The surface we were looking at was made of a hydrophobic stretch of strand, a helix near the N-terminus, and a more polar patch where a loop runs into another helix. It belonged to a putative restriction endonuclease domain-containing protein from Pseudonocardia, and covering it was a minibinder of 63 residues.

Here was the target: MDSQSVFDHEGPWTEAAYLALKHDGRVEVVDGTLLVGPGAGPRRARTIERMRAAVAEALPAGLVVRGPVPLRLGLDCLLMPDLVVTAAPAEGDEDGDAAVLDAAAALMVIEVVGSDHGATDRSFKLQLYARSRIPYSLLLDHDGPFAVTDMIIGGRYHEYARAGADETLLIEEPFRLELDLAELTAPEPAPPLPADSPEEGTETQVLPVVPTEDPPGQERSATA

And here was the starting binder: QDIADILQENAEILSRKIDDGGDLVALATATFPNSKGEEVTILVFAYIDEDGKILSFFILRRL

The two are predicted to dock like this:
């Protein structure tokens, strides 16, 4: 994939042009203007996956957590929340709109931010989600750590729960979710030994765990 | 290569300020070859950290 292809485009970005773009970063469109955000480092990526697992475990039947997936907020306005909670797909409708999700389908958006995220991610995008009437949002700062949840009341987001370091976030809406922030943001455990490398002369006996190391797309696809 | 990294390597900062929301922002240009080998110059509005690292940016127009 060639990130330079984003610079071939001239004029306003349409949804069609955005969806045709191939890129490795977080790329979003706000009213036809391309917004490029920071890439996911290993710590943010790990925190997102831990959040996904915690949310998936807590969801009642009928709800699923997805992402990242472009979320259509309006004409030529598409954002890419790290995770989104939606209703489970109806029988036989699993692939109907896999390329983009309409904002009306989103029950909750979840964003994981850190020191490389400013007001754009912490405030501006939340205003766009509220404008689209998405009922709930959760923002987790993995550097604090701290978490804030908002619910829509009268067209605006209002904070209804918050947790800082050494605290547990507990919410009852839109579903019961309990998040131990220290656990979500804890450093990666000591890596297991590579199980398949006969040339590894170093003997360290740890429990190898396939899903635990760096995300596959960062260093360790079939390469490192 | 990350799009932001490409911009960081090629950008010339025209001005910097703190916006109404408290973020450090910069207006910048960058000149580089596109995927067709054509040299292009773009104008960007960037959010930066205190070390000048570009965190996110809007592509305003091609010059």
């Amino acid at each position: 994939m060639d990130s330079q292809s984003v610079f071939d485009h001239e004029g306003p970005w349409t949804e069609a042009a955005y969806l045709a773009l191939k890129h490795d970063g977080r790329v979003e469109v706000v009213d036809g203007t391309l917004l490029v955000g920071p890439g996911a480092g290993p710590r943010r990526a790990r925190t997102i996956e831990r959040m996904r697992a915690a949310v998936a475990e807590a969801l009642p039947a009928g709800l699923v957590v997805r992402g990242p997936v472009p979320l259509r907020l309006g004409l030529d306005c598409l954002l890419m929340p790290d995770l989104v909670v939606t209703a489970a797909p109806a029988e036989g409708d699993e692939d109907g709109d896999a390329a983009v999700l309409d904002a009306a389908a989103a029950l909750m958006v979840i964003e994981v931010v850190g020191s490389d995220h400013g007001a754009t991610d912490r405030s501006f995008k939340l205003q766009l989600y509220a404008r689209s009437r998405i009922p709930y949002s959760l923002l987790l700062d993995h550097d604090g750590p701290f978490a804030v949840t908002d619910m829509i009341i009268g067209g605006r987001y209002h904070e209804y729960a918050r947790a800082g370091a050494d605290e547990t976030l507990l919410i009852e809406e839109p579903f019961r979710l309990e998040l131990d922030l220290a656990e979500l943001t804890a450093p990666e455990p000591a890596p297991p030994l590579p199980a398949d490398s006969p040339e590894e002369g170093t003997e360290t006996q740890v429990l190898p765990v396939v899903p635990t190391e760096d995300p596959p797309g960062q260093e360790r696809s079939a390469t490192a | 290569q990350d799009i932001a990294d490409i911009l960081q390597e090629n950008a010339e900062i025209l001005s910097r300020k703190i916006d109404d929301g408290g973020d450090l922002v910069a207006l910048a240009t960058a000149t580089f070859p596109n995927s067709k080998g054509e040299e292009v110059t773009i104008l960007v509005f960037a959010y930066i950290d205190e070390d000048g690292k570009i965190l996110s940016f809007f592509i305003l127009r091609r010059l």

Every structure and outcome here reflects how a prediction model saw the interface, and none was measured at the bench. Each variant was made from the best design so far, which I'll call the baseline, and compared with it.

## Variant 1: I42E and I59Q

We began with two binder isoleucines, in strands 3 and 4, that rested against the target's F7. With I42E and I59Q, predicted binding was about the same, so the baseline stayed. E42 still touched F7, while Q59 kept the backbone hydrogen bond to target L34 and added a bond to target W13. New polar contacts may have offset the lost hydrophobic surface.

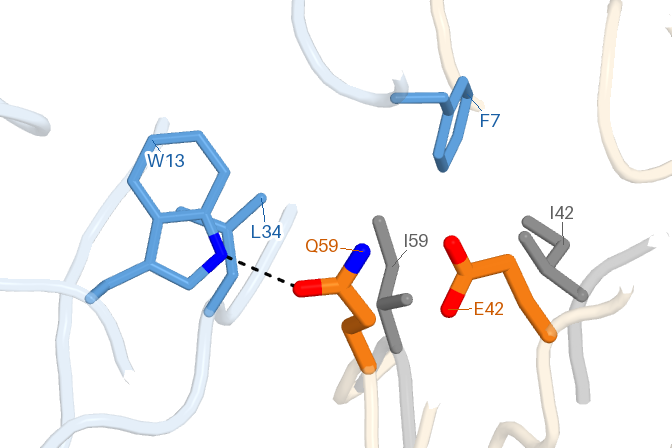
I59Q and I42E near target F7, W13 and L34, with old side chains in gray, new ones in orange and target residues in blue. The close-ups each come from a single predicted structure, whose polar contacts are dashed; only those that persist from model to model count as bonds in the text.

## Variant 2: A4L and I59L

In the binder's helix 1, A4 had no steady partner, while I59 lay against target F7. Both became leucine. This variant was predicted to bind far better and became the baseline. L4 reached the target's G37 and P38, and L59 touched both F7 and L34. Burying more nonpolar surface probably helped, though neither mutation was tested alone.

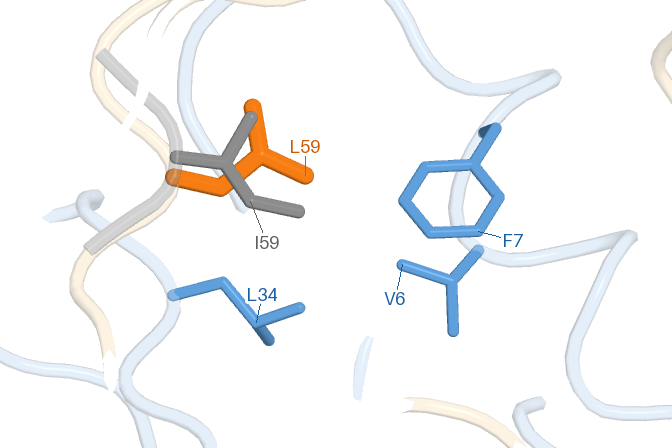
I59L beside target V6, F7 and L34.

## Variant 3: I42F and S56W

Next came two aromatics: I42F beside target F7, and S56W in strand 4, where serine had only grazed target V36, G37, P38 and T120. The pair was predicted to bind worse and was dropped. F42 stayed on F7 and W56 met target L35 and D121, but contacts with target Q4 and D8 were lost elsewhere. Perhaps the added bulk shifted the binder.

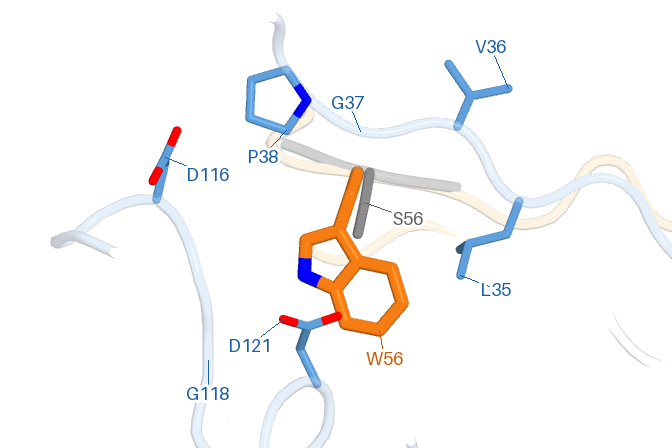
S56W among target residues including L35, V36 and D121.

## Variant 4: F32V and F58K

The binder's F32, in strand 2, touched target F7, and its F58, in strand 4, nestled among target V30, T33, L35, T120 and F124. F32V with F58K gave worse predicted binding, and the baseline held. V32 still reached F7, but K58 kept only T33 and L35. A flexible, charged chain was probably a poor substitute for a ring in that largely hydrophobic site.

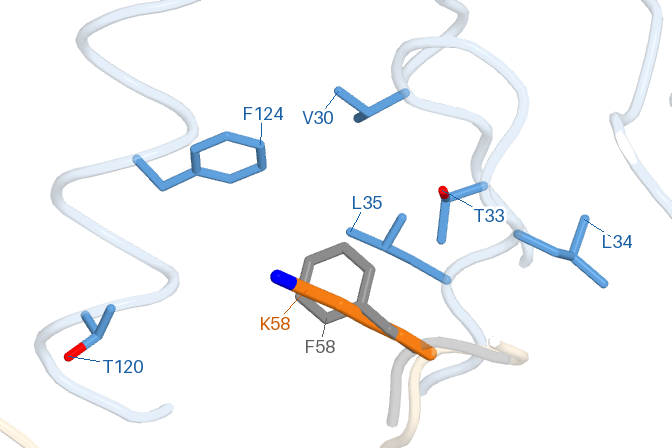
F58K with target V30, T33, L35 and F124.

## Variant 5: P33K

P33K replaced a strand 2 proline that merely brushed target Q4. Predicted binding hardly moved, and proline was retained. Lysine made just as little contact with Q4, suggesting that this side chain contributed little to the interface.

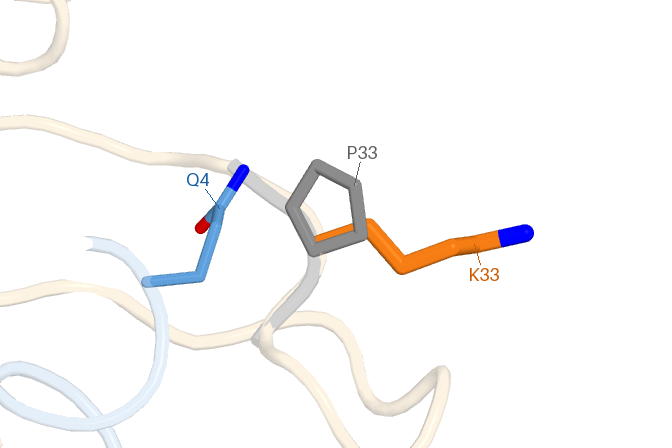
P33K next to target Q4.

## Variant 6: F32V and F58R

F32V returned beside target F7, now with F58R replacing the ring that spanned target V30 through to F124. The combination was predicted to bind worse and was set aside. V32 maintained its contact, whereas R58 held only target L35. As with lysine, I suspected the lost ring, although the shared F32V prevented a clean assignment.

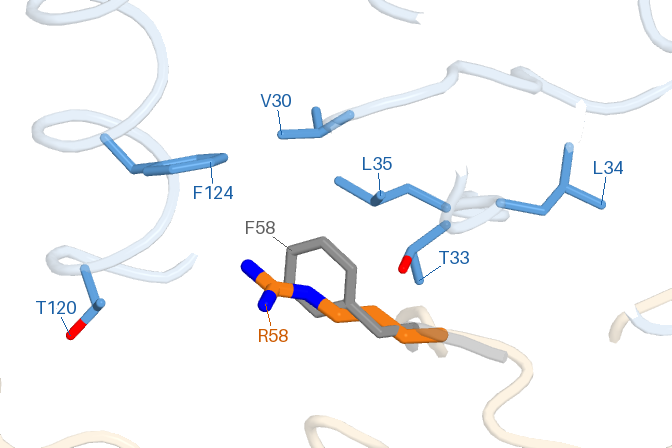
F58R with target V30, T33, L35 and F124.

## Variant 7: Y47N

On the binder's strand 3, Y47 made only glancing contact with target T120. With Y47N alone, the design was predicted to bind better, giving us a new baseline. N47 formed a hydrogen bond to target D121, and the binder's D19 and D23 gained bonds to T120. A smaller polar residue may have suited this polar patch, though those T120 bonds had also appeared in rejected variants.

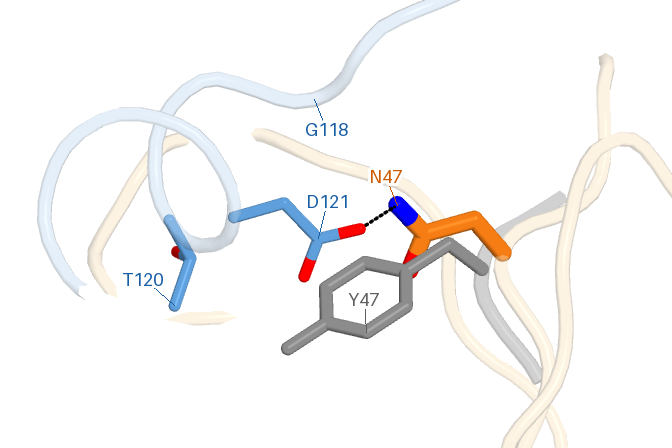
Y47N near target G118, T120 and D121.

## Variant 8: D2Q and F58I

D2Q changed a loop residue that scarcely reached target S3, and F58I changed the ring lying on target V30, T33 and L35. Predicted binding was far worse, so neither was kept. Q2 gained a hydrogen bond to S3, but I58 only skimmed the target strand. Hydrophobicity alone seemed insufficient at position 58, where the ring's reach probably mattered.

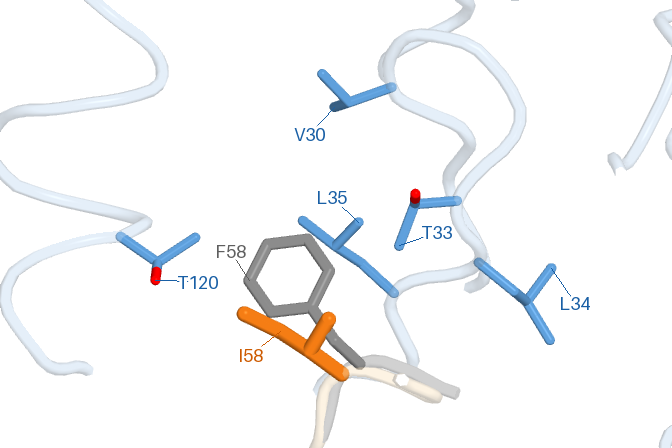
F58I facing target V30, T33, L34 and L35.

## Variant 9: F32I and F57R

Next door in strand 4, the binder's F57 touched target F7 and V36 and paired with the backbone of V36. F57R came with F32I, at another contact with F7. This variant was predicted to bind far worse and was discarded. I32 still touched F7, but R57 retained only the backbone bond. The likely cost was exchanging a nonpolar contact for a charge.

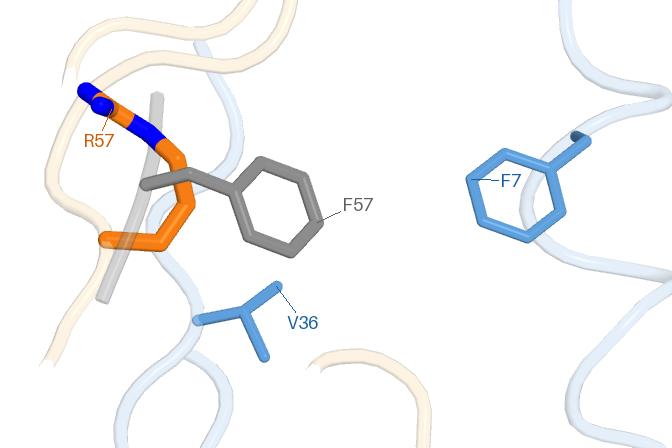
F57R beside target F7 and V36.

## Variant 10: Q1A and F57E

What about the opposite charge against target F7 and V36? F57E was combined with Q1A, at the binder's tip, where the backbone had bonded to target S3. The prediction was for far worse binding, and the baseline stood. The binder could not be placed reliably, so there were no new contacts to interpret, though glutamate plausibly suited that hydrophobic surface poorly.

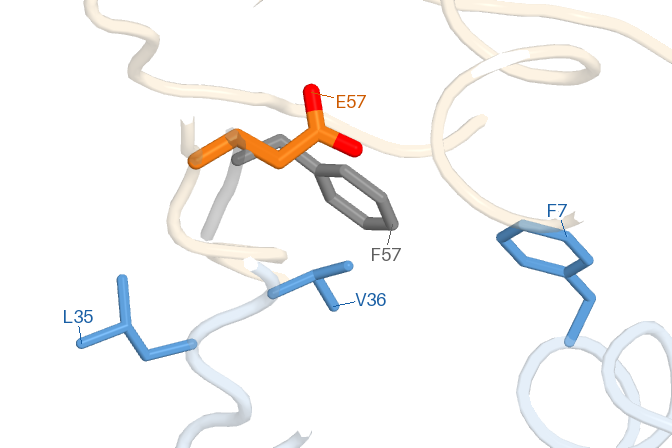
F57E with target F7, L35 and V36.

## Variant 11: I3T

Back in helix 1, the binder's I3 lay across target S3, V6, F7 and V36. I3T was predicted to bind worse, so isoleucine stayed. Threonine kept F7 and V36 but let go of S3 and V6, presumably because the shorter, more polar side chain covered less of the patch.

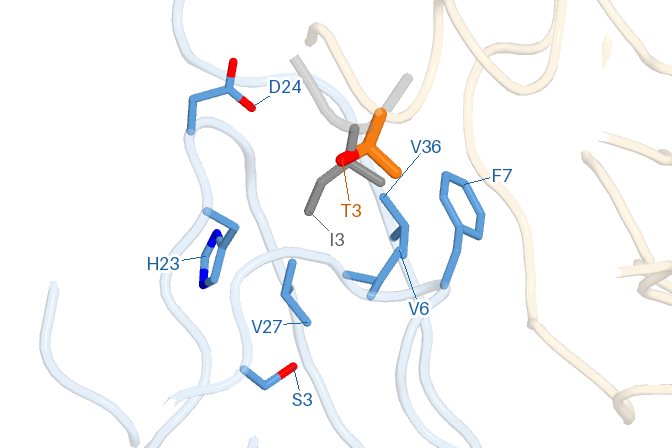
I3T among target residues including S3, V6, F7 and V36.

## Variant 12: L55W and F57W

Two strand 4 residues became tryptophan: L55, which leaned on target D116, and F57, on target F7 and V36. Together they made predicted binding far worse and were dropped. No dependable arrangement of the complex emerged. Crowding was one possibility, but there were no contacts to show which mutation was responsible.

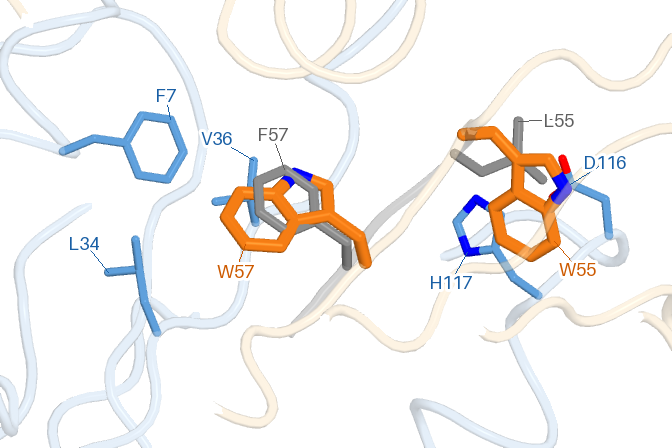
F57W and L55W near target F7, V36 and D116.

## Variant 13: L7V and F32V

The binder's L7, in helix 1, only just reached the target's F7, which F32 also touched. Both became valine. The result was predicted to bind better and took over as the baseline. Both valines sat against F7, joined by binder N34, and binder L4 contacted target G37 and P38, although I3 lost some contacts. The smaller side chains may have let the binder settle differently around F7, but the credit belonged to the pair.

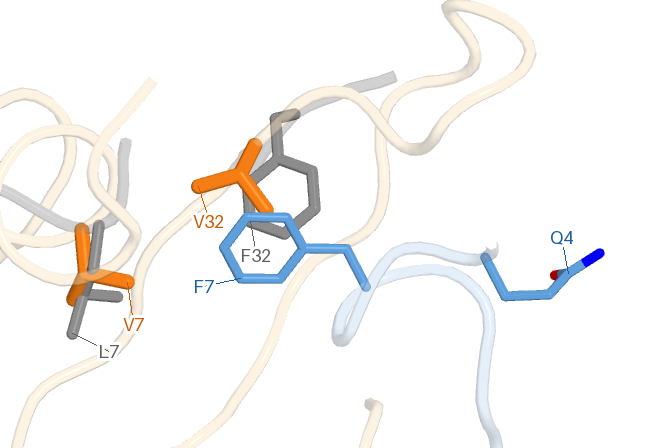
F32V and L7V with target Q4 and F7.

## Variant 14: N34S and L55V

N34S shortened the strand 2 residue now touching target F7, and L55V shortened the one against target D116. Predicted binding was worse, leaving the baseline in place. S34 lost F7 and only brushed target Q4 and D8, while V55 still met D116. Reduced cover over F7 could explain this, as could valine's shorter reach.

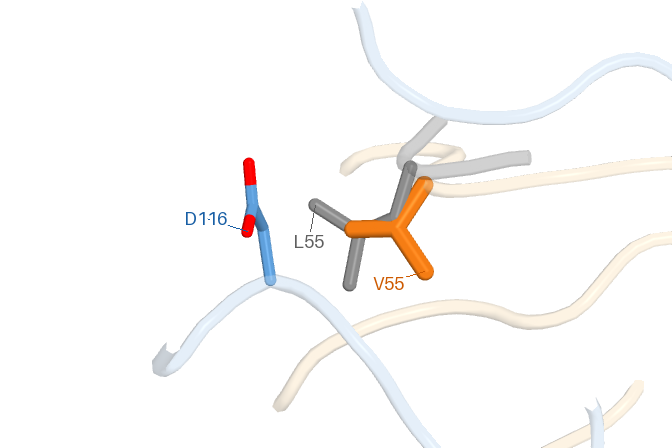
L55V beside target D116.

## Variant 15: F57V

Here F57, which met target V36 through both side chain and backbone, was mutated on its own. With valine there, the design was predicted to bind worse, so phenylalanine remained. Both interactions survived, so the contacts alone did not explain the result. Valine probably buried less surface than the ring.

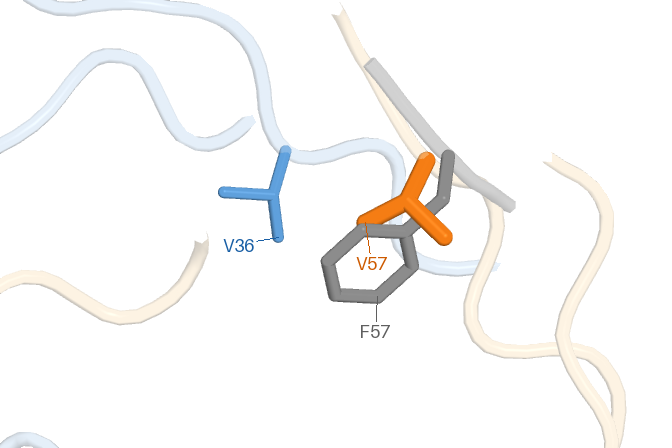
F57V against target V36.

## Variant 16: V40A and L55G

V40A trimmed a strand 3 residue at the fringe of target F7, and L55G removed the side chain resting on target D116. This variant was predicted to bind far worse and was not kept. A40 remained peripheral, G55 made only faint contacts, and binder D23 lost its bond to the backbone of target T120. Glycine may have both left a gap and loosened strand 4, though V40A could have contributed.

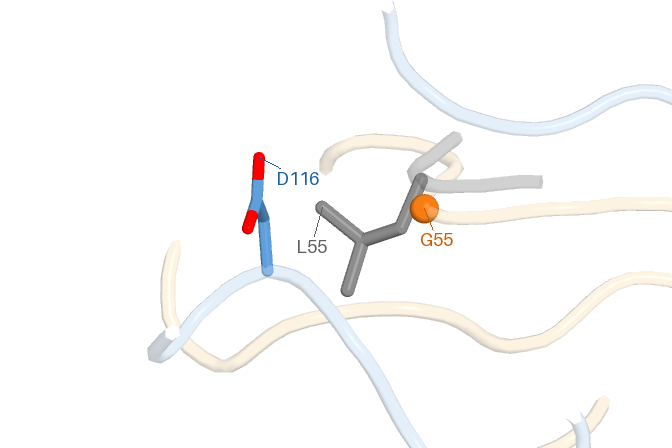
L55G beside target D116.

## Variant 17: N47H and L59N

In this baseline, binder N47 only grazed target G118, while L59 lay against target L34 and bonded to its backbone. N47H with L59N left predicted binding essentially unchanged, and the baseline was retained. H47 hovered near target D116, H117 and G118, and N59 lost the side-chain contact but kept the backbone bond. As with Q59 earlier, the backbone pairing seemed to be what mattered.

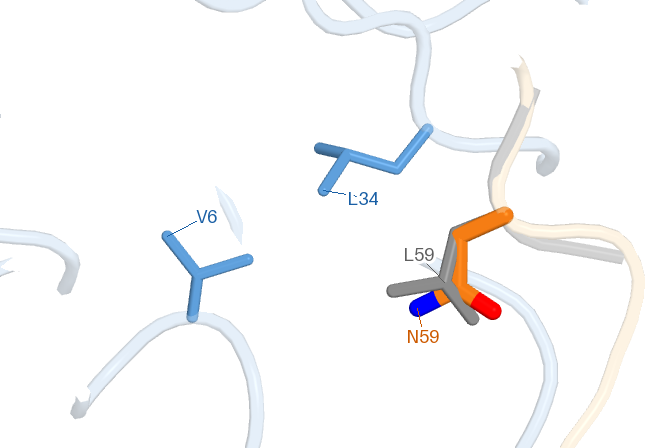
L59N near target V6 and L34.

## The resulting design

The best design overall was variant 13, carrying A4L, L7V, F32V, Y47N and I59L. It was predicted to bind far better than the start, with a confidently modelled interface.

Its sequence was: QDILDIVQENAEILSRKIDDGGDLVALATATVPNSKGEEVTILVFANIDEDGKILSFFLLRRL

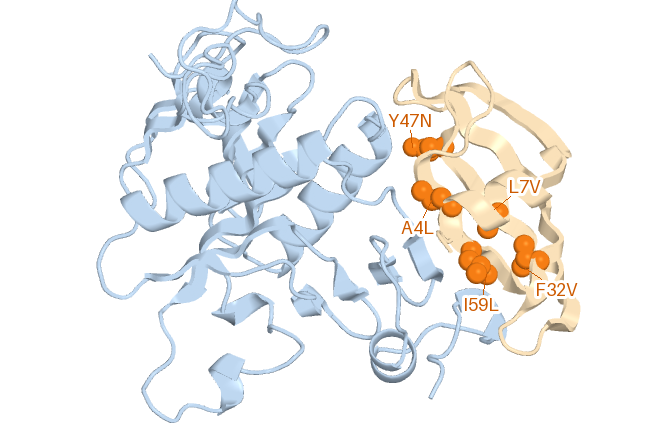
The whole final complex, with the target in pale blue, the binder in pale orange and side chains that differ from the start as orange spheres.

So what did this target want? The predictions favored a binder strand pairing with the backbone of target L34 and V36 through positions 59 and 57. Along it, they preferred phenylalanine at 57 against target V36, phenylalanine at 58 against target V30, T33, L35 and F124, and leucine at 55 against target D116.

Around that strand, they favored aliphatic side chains at binder positions 3 and 4, and valines together at 7 and 32 around target F7. Near the polar patch, where binder D19 and D23 bonded to target T120, asparagine did better than tyrosine at 47. Binder position 33 and the side chain at 59 appeared more forgiving.

The changes to avoid, judging partly from paired mutations, were charges or smaller side chains at binder positions 57 and 58, shortening at 3, 34 or 55, and tryptophan at 55 through 57.